The starting design is a helical minibinder of 77 residues, modelled against the S-adenosylmethionine decarboxylase proenzyme from Actinomycetes. Its first and fourth helices lie across the target's strands and neighboring loops, with a smaller contribution from helix 2. All structures and binding effects here come from prediction, with no laboratory measurement behind them.

Target sequence: MPDVGRFTGRHVLAELHGVDPELLDDPERLGELLRAAVTEAGATVLDVVAQRFAPQGATVIALLAESHASVHTYPEHGSLFADVFTCGERADPEHALRLLATSLHAASVHLSVLHRGER

Starting binder: SEEERKFRIIANMLWSVALRLLPVNEEETGKLLEKIESANMEELKEIYEEAKKFAEKYNADQHMKVIFKVLKRLLES

Co-folded model of the target and the binder:
């Protein structure tokens, strides 16, 4: 059986507010920004899945060699909720989310950092 | 290996789903988190179905449905 080490990593949750609704309703652009952010933070992107919703809003999921990243947008509130989970030491999920927040020009950013597998 | 990576991605995505459900029902969601930590691939399929029912019961929004769509593709690949 796989051991607890497969869950060892960092999981960062983010709430971004005050983001331009046009950006939040643009899954292609969000996908580009998410890919760039996680790549700069040391992750390897395997695939990006984007789904736009009616009348607005989107979800973008990046599958990473290190695990995953996701973005869920609510243009009606100017808000984005994200999480990045990475295993190992090379990828930096907090850095990825701060880069994303900067790229989106978010007015506020709230991060929660969870360390898994280490006690 | 590619199988080990897929397993890890599925487990971690299910964990993220459970964390999103935690505020809705801490006790039941805590049990899901515990199950994920010790699961093999066959058990992850069962946990996926359990988490999906949970999300539907608590009126999960369309953003969560995309997560389950991706998880389903990974489980079936």
């Amino acid at each position: 059986m796989p051991d607890v080490g497969r869950f060892t990593g960092r999981h960062v949750l983010a709430e971004l507010h005050g983001v331009d609704p046009e950006l939040l309703d643009d899954p292609e652009r969000l996908g580009e920004l998410l890919r760039a952010a996680v790549t700069e933070a040391g992750a390897t992107v395997l695939d990006v899945v984007a789904q736009r919703f009616a009348p607005q809003g989107a979800t973008v999921i990046a599958l990473l060699a290190e695990s995953h990243a996701s973005v869920h947008t609510y243009p009606e509130h100017g808000s984005l909720f994200a999480d990045v989970f990475t295993c190992g030491e090379r990828a930096d999920p907090e850095h990825a989310l701060r880069l994303l927040a900067t790229s989106l020009h978010a007015a506020s950013v709230h991060l929660s950092v969870l360390h898994r597998g280490e006690r | 290996s590619e199988e080990e990576r897929k397993f890890r991605i599925i487990a971690n995505m299910l964990w993220s789903v459970a964390l999103r459900l935690l505020p809705v029902n801490e006790e039941e969601t805590g049990k899901l988190l515990e199950k994920i930590e010790s699961a093999n691939m066959e058990e992850l399929k069962e946990i996926y179905e359990e988490a999906k029912k949970f999300a539907e019961k608590y009126n999960a929004d369309q953003h969560m449905k995309v997560i389950f769509k991706v998880l389903k593709r990974l489980l079936e690949s």

On helix 1, binder Met13 rests against target Ile61 and His68. On helix 4, binder His63 nestles among target Phe53, Thr59, His72 and Tyr74. Each round edits the parent sequence, meaning the best design so far, and is judged against it.

## Round 1: Asn12 and Ser38

Problem: Binder Asn12 hydrogen-bonds to target Ser67 and Arg116 and touches Phe85, while binder Ser38 grazes target Met1 and Arg6. What does p.Asn12Gly/p.Ser38Asn do?

Solution: Predicted affinity increases, and both edits are kept. Gly12 only brushes the target and Asn38 has no lasting contact, but binder Arg8 gains a backbone hydrogen bond to target Ser67. Removing a side chain may let helix 1 settle closer.

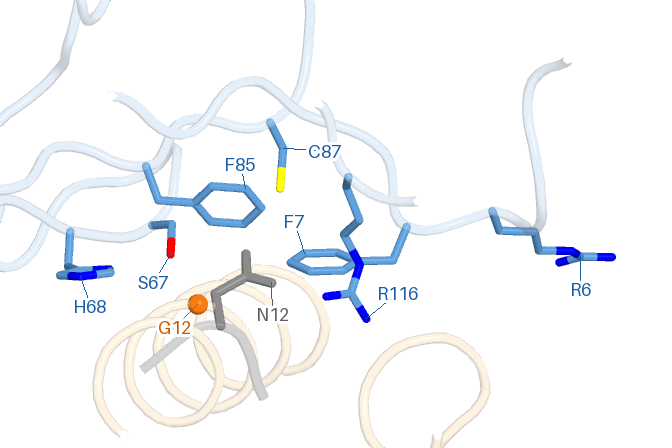
The p.Asn12Gly site, with the old residue gray, the new one orange, and target residues including Ser67, Phe85 and Arg116 blue. In every panel, a dashed line is a polar contact in that particular model; the description keeps to bonds found in a majority of the models.

## Round 2: Arg8 and Glu37

Problem: Binder Arg8 touches target Phe7 and Cys87 and hydrogen-bonds to Ser67 and the Ala65 backbone. Binder Glu37 leans on target Arg116. How does p.Arg8Phe/p.Glu37Lys fare?

Solution: The calculation strongly disfavors it. Phe8 retains target Phe7 and Ser67 but loses Ala65 and Cys87, while Lys37 only skims a loop. A phenyl ring cannot replace arginine's hydrogen bond, which probably contributes.

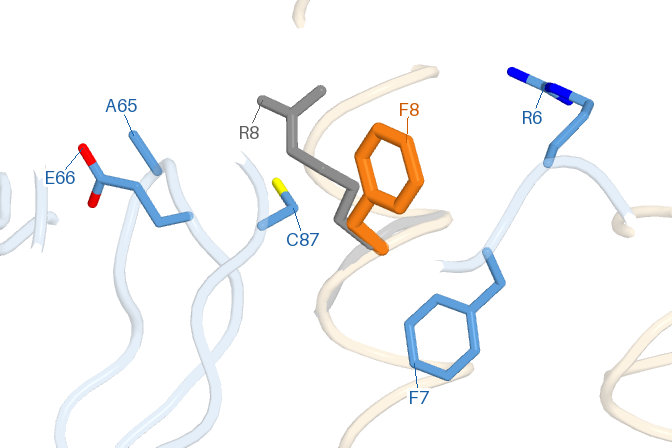
The p.Arg8Phe edit beside target Phe7, Ala65 and Cys87.

## Round 3: Arg8 and Ser16

Problem: Binder Arg8 bonds to the target's Ala65 backbone, and binder Ser16 to target His11, His68 and Asp83. What follows from p.Arg8Val/p.Ser16Met?

Solution: Predicted affinity decreases. Val8 touches target Ser67 and Cys87 but misses Ala65, and Met16 lies against His68 and Asp83 without serine's hydrogen bonds. Either loss of polar pairing could be responsible.

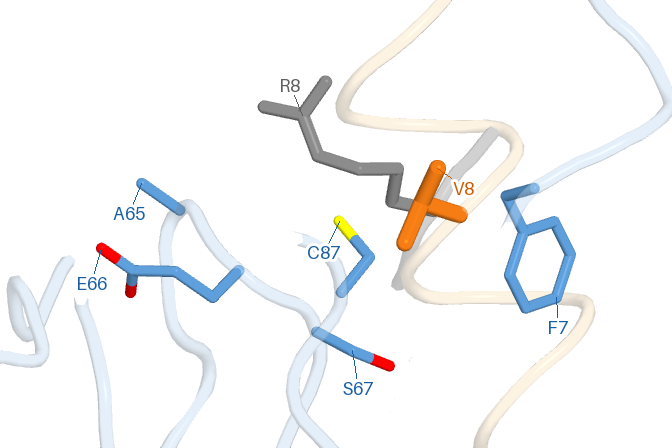
The p.Arg8Val edit with target Ala65, Ser67 and Cys87.

## Round 4: Arg5

Problem: Binder Arg5 makes glancing contact with target Ala65. What happens with p.Arg5Tyr?

Solution: The edit is favored by the calculation and joins the parent sequence. Tyr5 sits against target Leu46 and Ala65, a nonpolar patch that plausibly suits its ring.

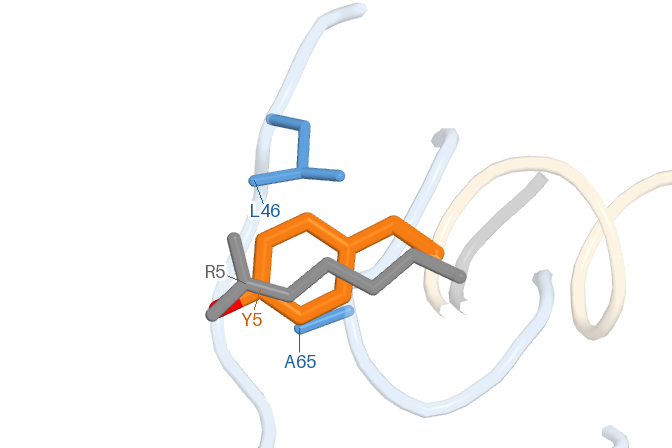
The p.Arg5Tyr edit near target Leu46 and Ala65.

## Round 5: Arg8 and Glu37

Problem: Binder Arg8 now engages target Ala65, Glu66, Ser67 and Cys87. Binder Glu37 has a backbone bond with target Phe7 and a salt bridge with Arg116. What about p.Arg8Lys/p.Glu37Val?

Solution: The pair is predicted to be tolerated, without gain, so the parent sequence stays. Lys8 keeps target Ser67 and Cys87, and Val37's backbone bonds to Arg116. A long cationic side chain may suffice at position 8, and the salt bridge looks dispensable.

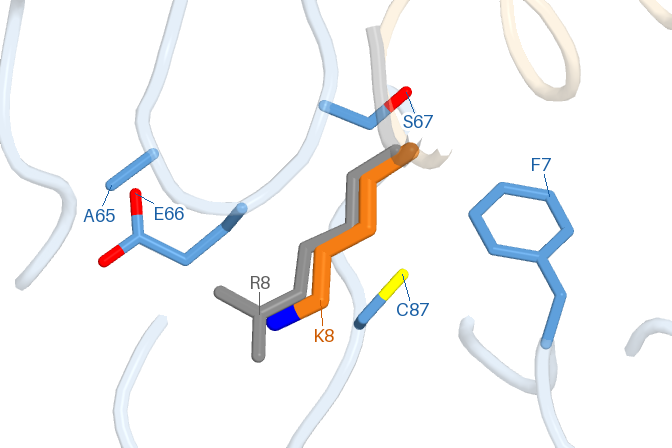
The p.Arg8Lys edit among target Ala65, Glu66, Ser67 and Cys87.

## Round 6: Phe7 and Val66

Problem: Binder Phe7 brushes target Gly5, and binder Val66 fits against target Gln51, Phe53 and Thr59. How does the model respond to p.Phe7Gln/p.Val66Gln?

Solution: It predicts severe damage and cannot place the binder reliably. Putting a polar amide in valine's snug site is a possible cause, but there are no dependable contacts to check.

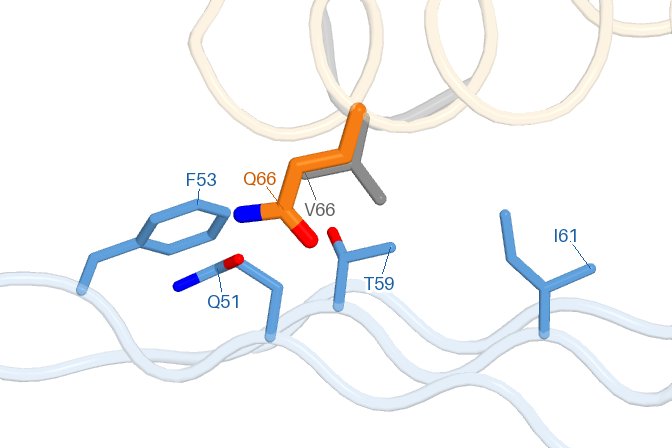
The p.Val66Gln edit, overlaid on the earlier pose, with target Gln51, Phe53 and Thr59.

## Round 7: Ile36, Glu37 and Ile67

Problem: In the binder, Ile36 has no regular target partner, Glu37 pairs with target Phe7 and Arg116, and Ile67 touches target His72. What comes of p.Ile36Phe/p.Glu37Arg/p.Ile67Val?

Solution: Predicted affinity is about the same, and the edits are dropped. Phe36 and Arg37 graze target Arg116, and Val67 just reaches Ile61 and His72. Even charge reversal at position 37 appears acceptable in this combination.

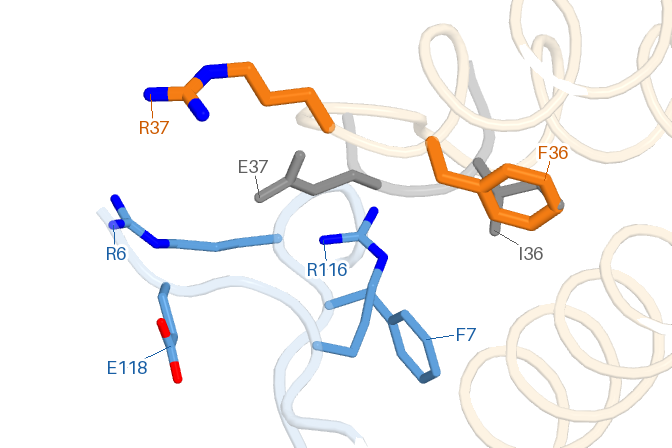
The p.Ile36Phe/p.Glu37Arg edits near target Arg6, Phe7 and Arg116.

## Round 8: Ile9 and Glu37

Problem: Binder Ile9 rests on target Leu63 and Ser67, while binder Glu37 holds target Phe7 and Arg116. Where does p.Ile9Leu/p.Glu37Ser lead?

Solution: Predicted affinity decreases sharply. Leu9 keeps the same partners and Ser37 skims target Gly5 and Phe7, so contacts explain little. Since position 37 accepts other replacements, isoleucine's branching may matter, though this pair cannot isolate it.

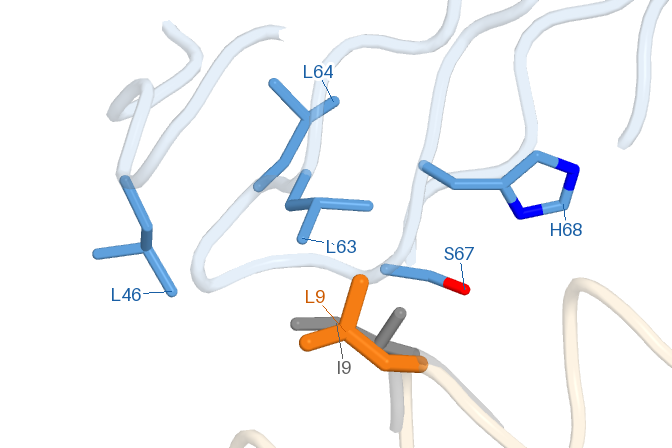
The p.Ile9Leu edit beside target Leu63 and Ser67.

## Round 9: Tyr5, Arg20 and Ile67

Problem: Binder Tyr5 covers target Leu46 and Ala65, binder Arg20 grazes target His72 and Tyr74, and binder Ile67 meets His72. What is the effect of p.Tyr5Glu/p.Arg20Met/p.Ile67Met?

Solution: The trio is predicted to be advantageous and carries forward. Glu5 keeps tyrosine's partners, Met20 brushes target His72, and Met67 spans both Ile61 and His72. That longer, flexible side chain may fill space better, but the credit cannot be divided.

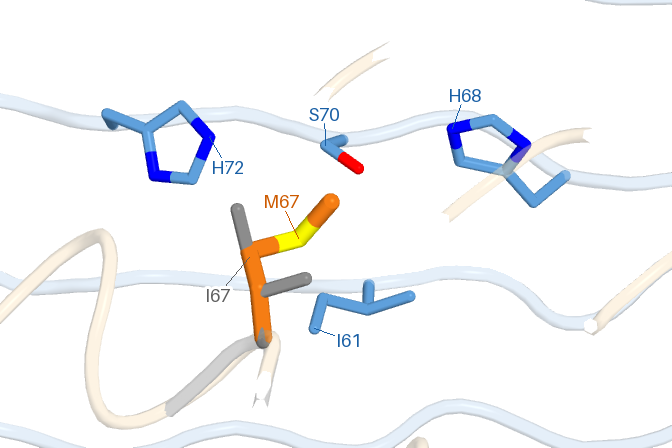
The p.Ile67Met edit with target Ile61, Ser70 and His72.

## Round 10: Glu5 and Trp15

Problem: Binder Glu5 touches target Leu46 and Ala65, and binder Trp15 lies against target His11, Phe85 and Arg116. What does p.Glu5Asp/p.Trp15Lys change?

Solution: The calculation is indifferent, and the parent sequence stands. Asp5 retains target Leu46 and Lys15 retains Phe85, suggesting that neither position needs its full reach.

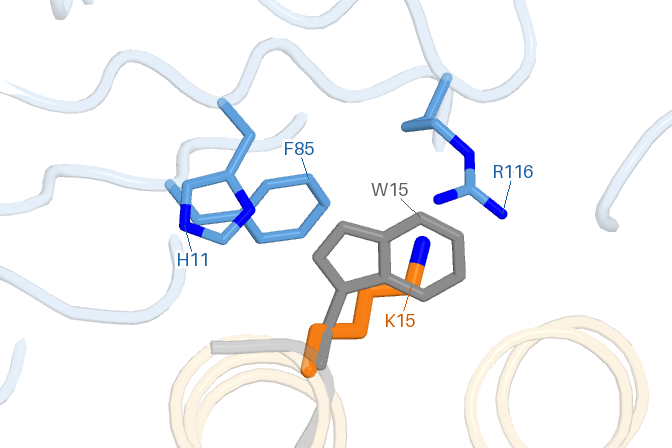
The p.Trp15Lys edit beside target His11, Phe85 and Arg116.

## Round 11: Gln62 and Val70

Problem: Binder Gln62 contacts target Phe53, and binder Val70 sits on target Val49 and Ile61. How does p.Gln62Val/p.Val70Phe compare?

Solution: It is predicted to be very damaging. Both positions keep their partners, yet binder Glu5 and Arg8 lose contacts over on helix 1. The bulky ring may tilt the binder.

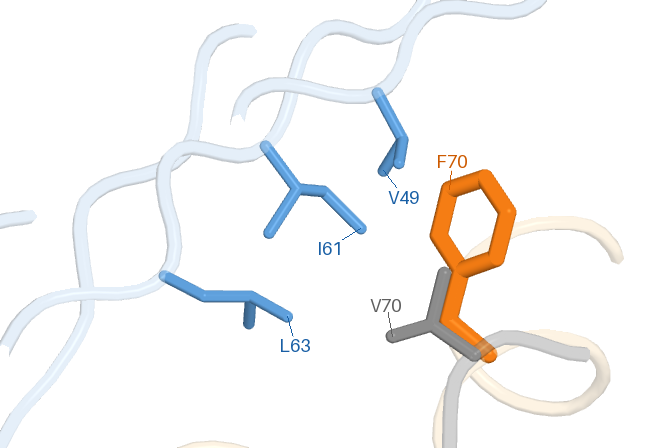
The p.Val70Phe edit with target Val49, Ile61 and Leu63.

## Round 12: Asn38 and Lys69

Problem: Binder Asn38 now hydrogen-bonds to target Arg6, while binder Lys69 just reaches target Gln51. What results from p.Asn38Val/p.Lys69Arg?

Solution: Predicted affinity holds roughly level, and neither edit is kept. Val38 merely grazes target Gly5, while Arg69 bonds to Gln51. One hydrogen bond may offset the other, or both may matter little.

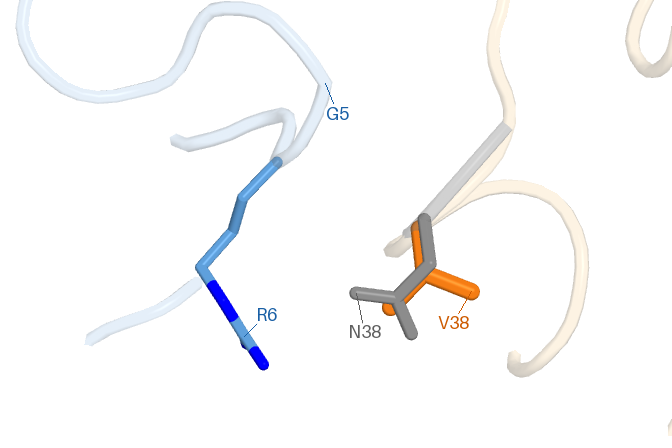
The p.Asn38Val edit near target Gly5 and Arg6.

## Round 13: Met13 and Trp15

Problem: Binder Met13 presses on target Ile61 and His68, and binder Trp15 on target His11, Phe85 and Arg116. What happens with p.Met13Ala/p.Trp15Tyr?

Solution: The pair is heavily disfavored by the calculation. Ala13 hardly reaches target His68, while Tyr15 touches target Phe7 and Arg116. Given that position 15 accepts lysine, a cavity left by methionine is the likelier cause.

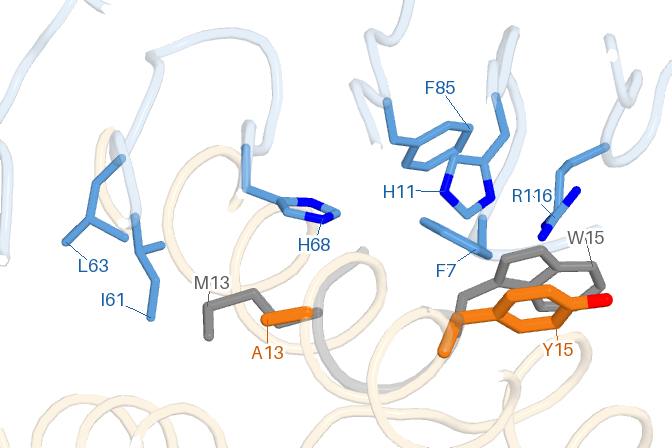
The p.Met13Ala/p.Trp15Tyr edits among target Ile61, His68, Phe85 and Arg116.

## Round 14: Ala11 and Leu19

Problem: Binder Ala11 touches target Phe7, and binder Leu19 skims target His11 and Leu114. How does p.Ala11Met/p.Leu19Glu fare?

Solution: Predicted affinity increases, giving a new parent sequence. Met11 reaches target Phe7 and Phe85, while Glu19 touches Leu13 and forms a salt bridge with Arg116. Added packing and charge pairing seem to outweigh binder Ser16's lost bonds to target His11 and His68.

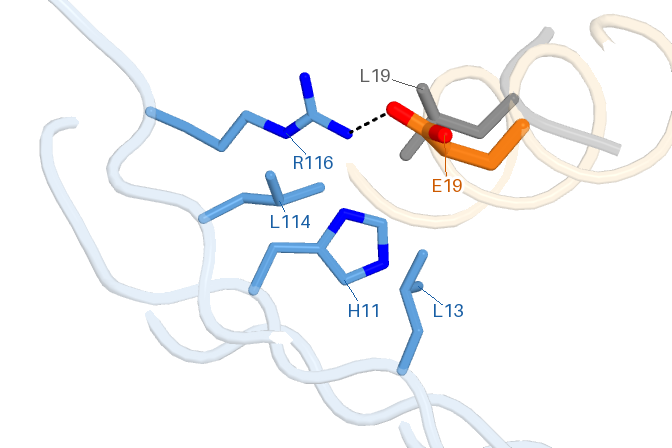
The p.Leu19Glu edit with target His11, Leu13, Leu114 and Arg116.

## Round 15: Met64 and Lys69

Problem: Binder Met64 has no persistent target contact, and binder Lys69 brushes target Gln51. What does p.Met64Val/p.Lys69Arg do?

Solution: It is predicted to be neutral and is left behind. Val64 also lacks a partner, and Arg69 again bonds to target Gln51. Competition from water may make that bond worth little.

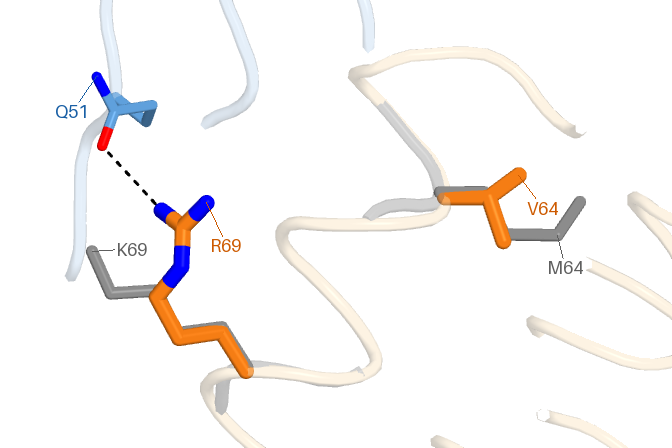
The p.Met64Val/p.Lys69Arg edits with target Gln51.

## Round 16: Glu2, Phe7 and Leu71

Problem: Binder Phe7 now rests on the target's own Phe7, while binder Glu2 and Leu71 lack stable target partners. What follows from p.Glu2Lys/p.Phe7His/p.Leu71Ile?

Solution: Predicted affinity is essentially unchanged, so the parent sequence remains. His7 keeps the contact, presumably because one ring can stand in for another. Lys2 and Ile71 stay unengaged, and binder Glu4 nears the like-charged target Asp3.

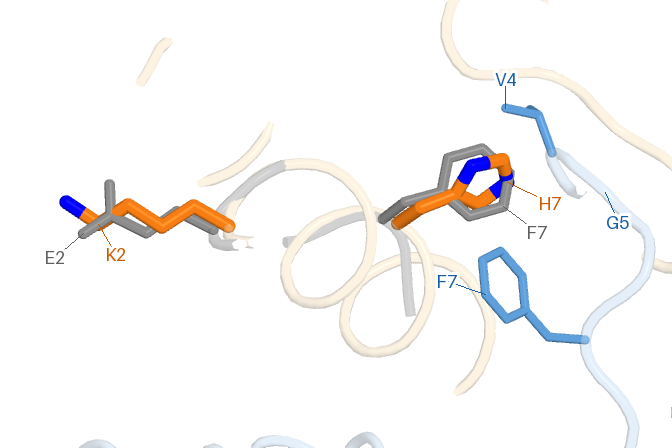
The p.Glu2Lys/p.Phe7His edits with target Val4, Gly5 and Phe7.

## What this target wants

The best design emerges from round 14 and is strongly favored over the start by the calculation. It carries p.Arg5Glu/p.Ala11Met/p.Asn12Gly/p.Leu19Glu/p.Arg20Met/p.Ser38Asn/p.Ile67Met.

Final binder: SEEEEKFRIIMGMLWSVAEMLLPVNEEETGKLLEKIENANMEELKEIYEEAKKFAEKYNADQHMKVMFKVLKRLLES

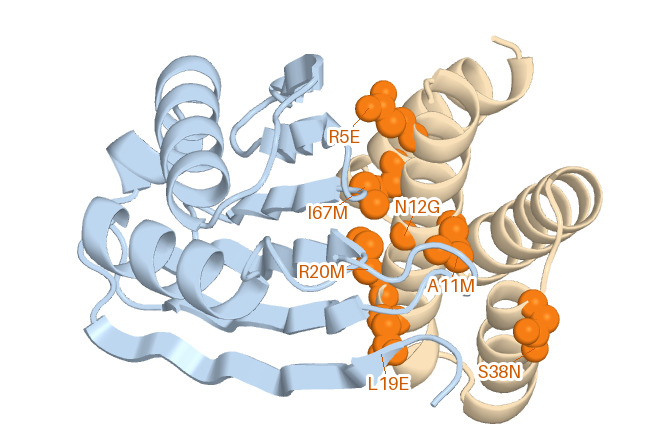
The final complex, with the target pale blue, the binder pale orange, and side chains that differ from the start as orange spheres.

The predictions favor a nonpolar center shared by helices 1 and 4. Binder Ile9 meets target Leu63, binder Met13, Met67 and Val70 gather around target Ile61, and binder Met11 spans target Phe7 and Phe85. Compact residues appear to suit binder positions 12, 66 and 70.

Around this center, they favor matched polar groups: arginine or lysine at position 8 by the target's Ser67 loop, serine at 16 facing target Asp83, and glutamate at 19 facing target Arg116. Binder Asp61 and His63 hydrogen-bond to target Tyr74, though no round tests them. Position 5 seems to need a side chain that reaches target Leu46, while positions 15, 37, 38 and 69 allow some variety.

The predictions argue against hydrophobic replacements at 8 and 16, leucine at 9, a shortened side chain at 13, a polar one at 66 and a large ring at 70. Each of these warnings comes from combined edits, so the blame on any one position remains an inference.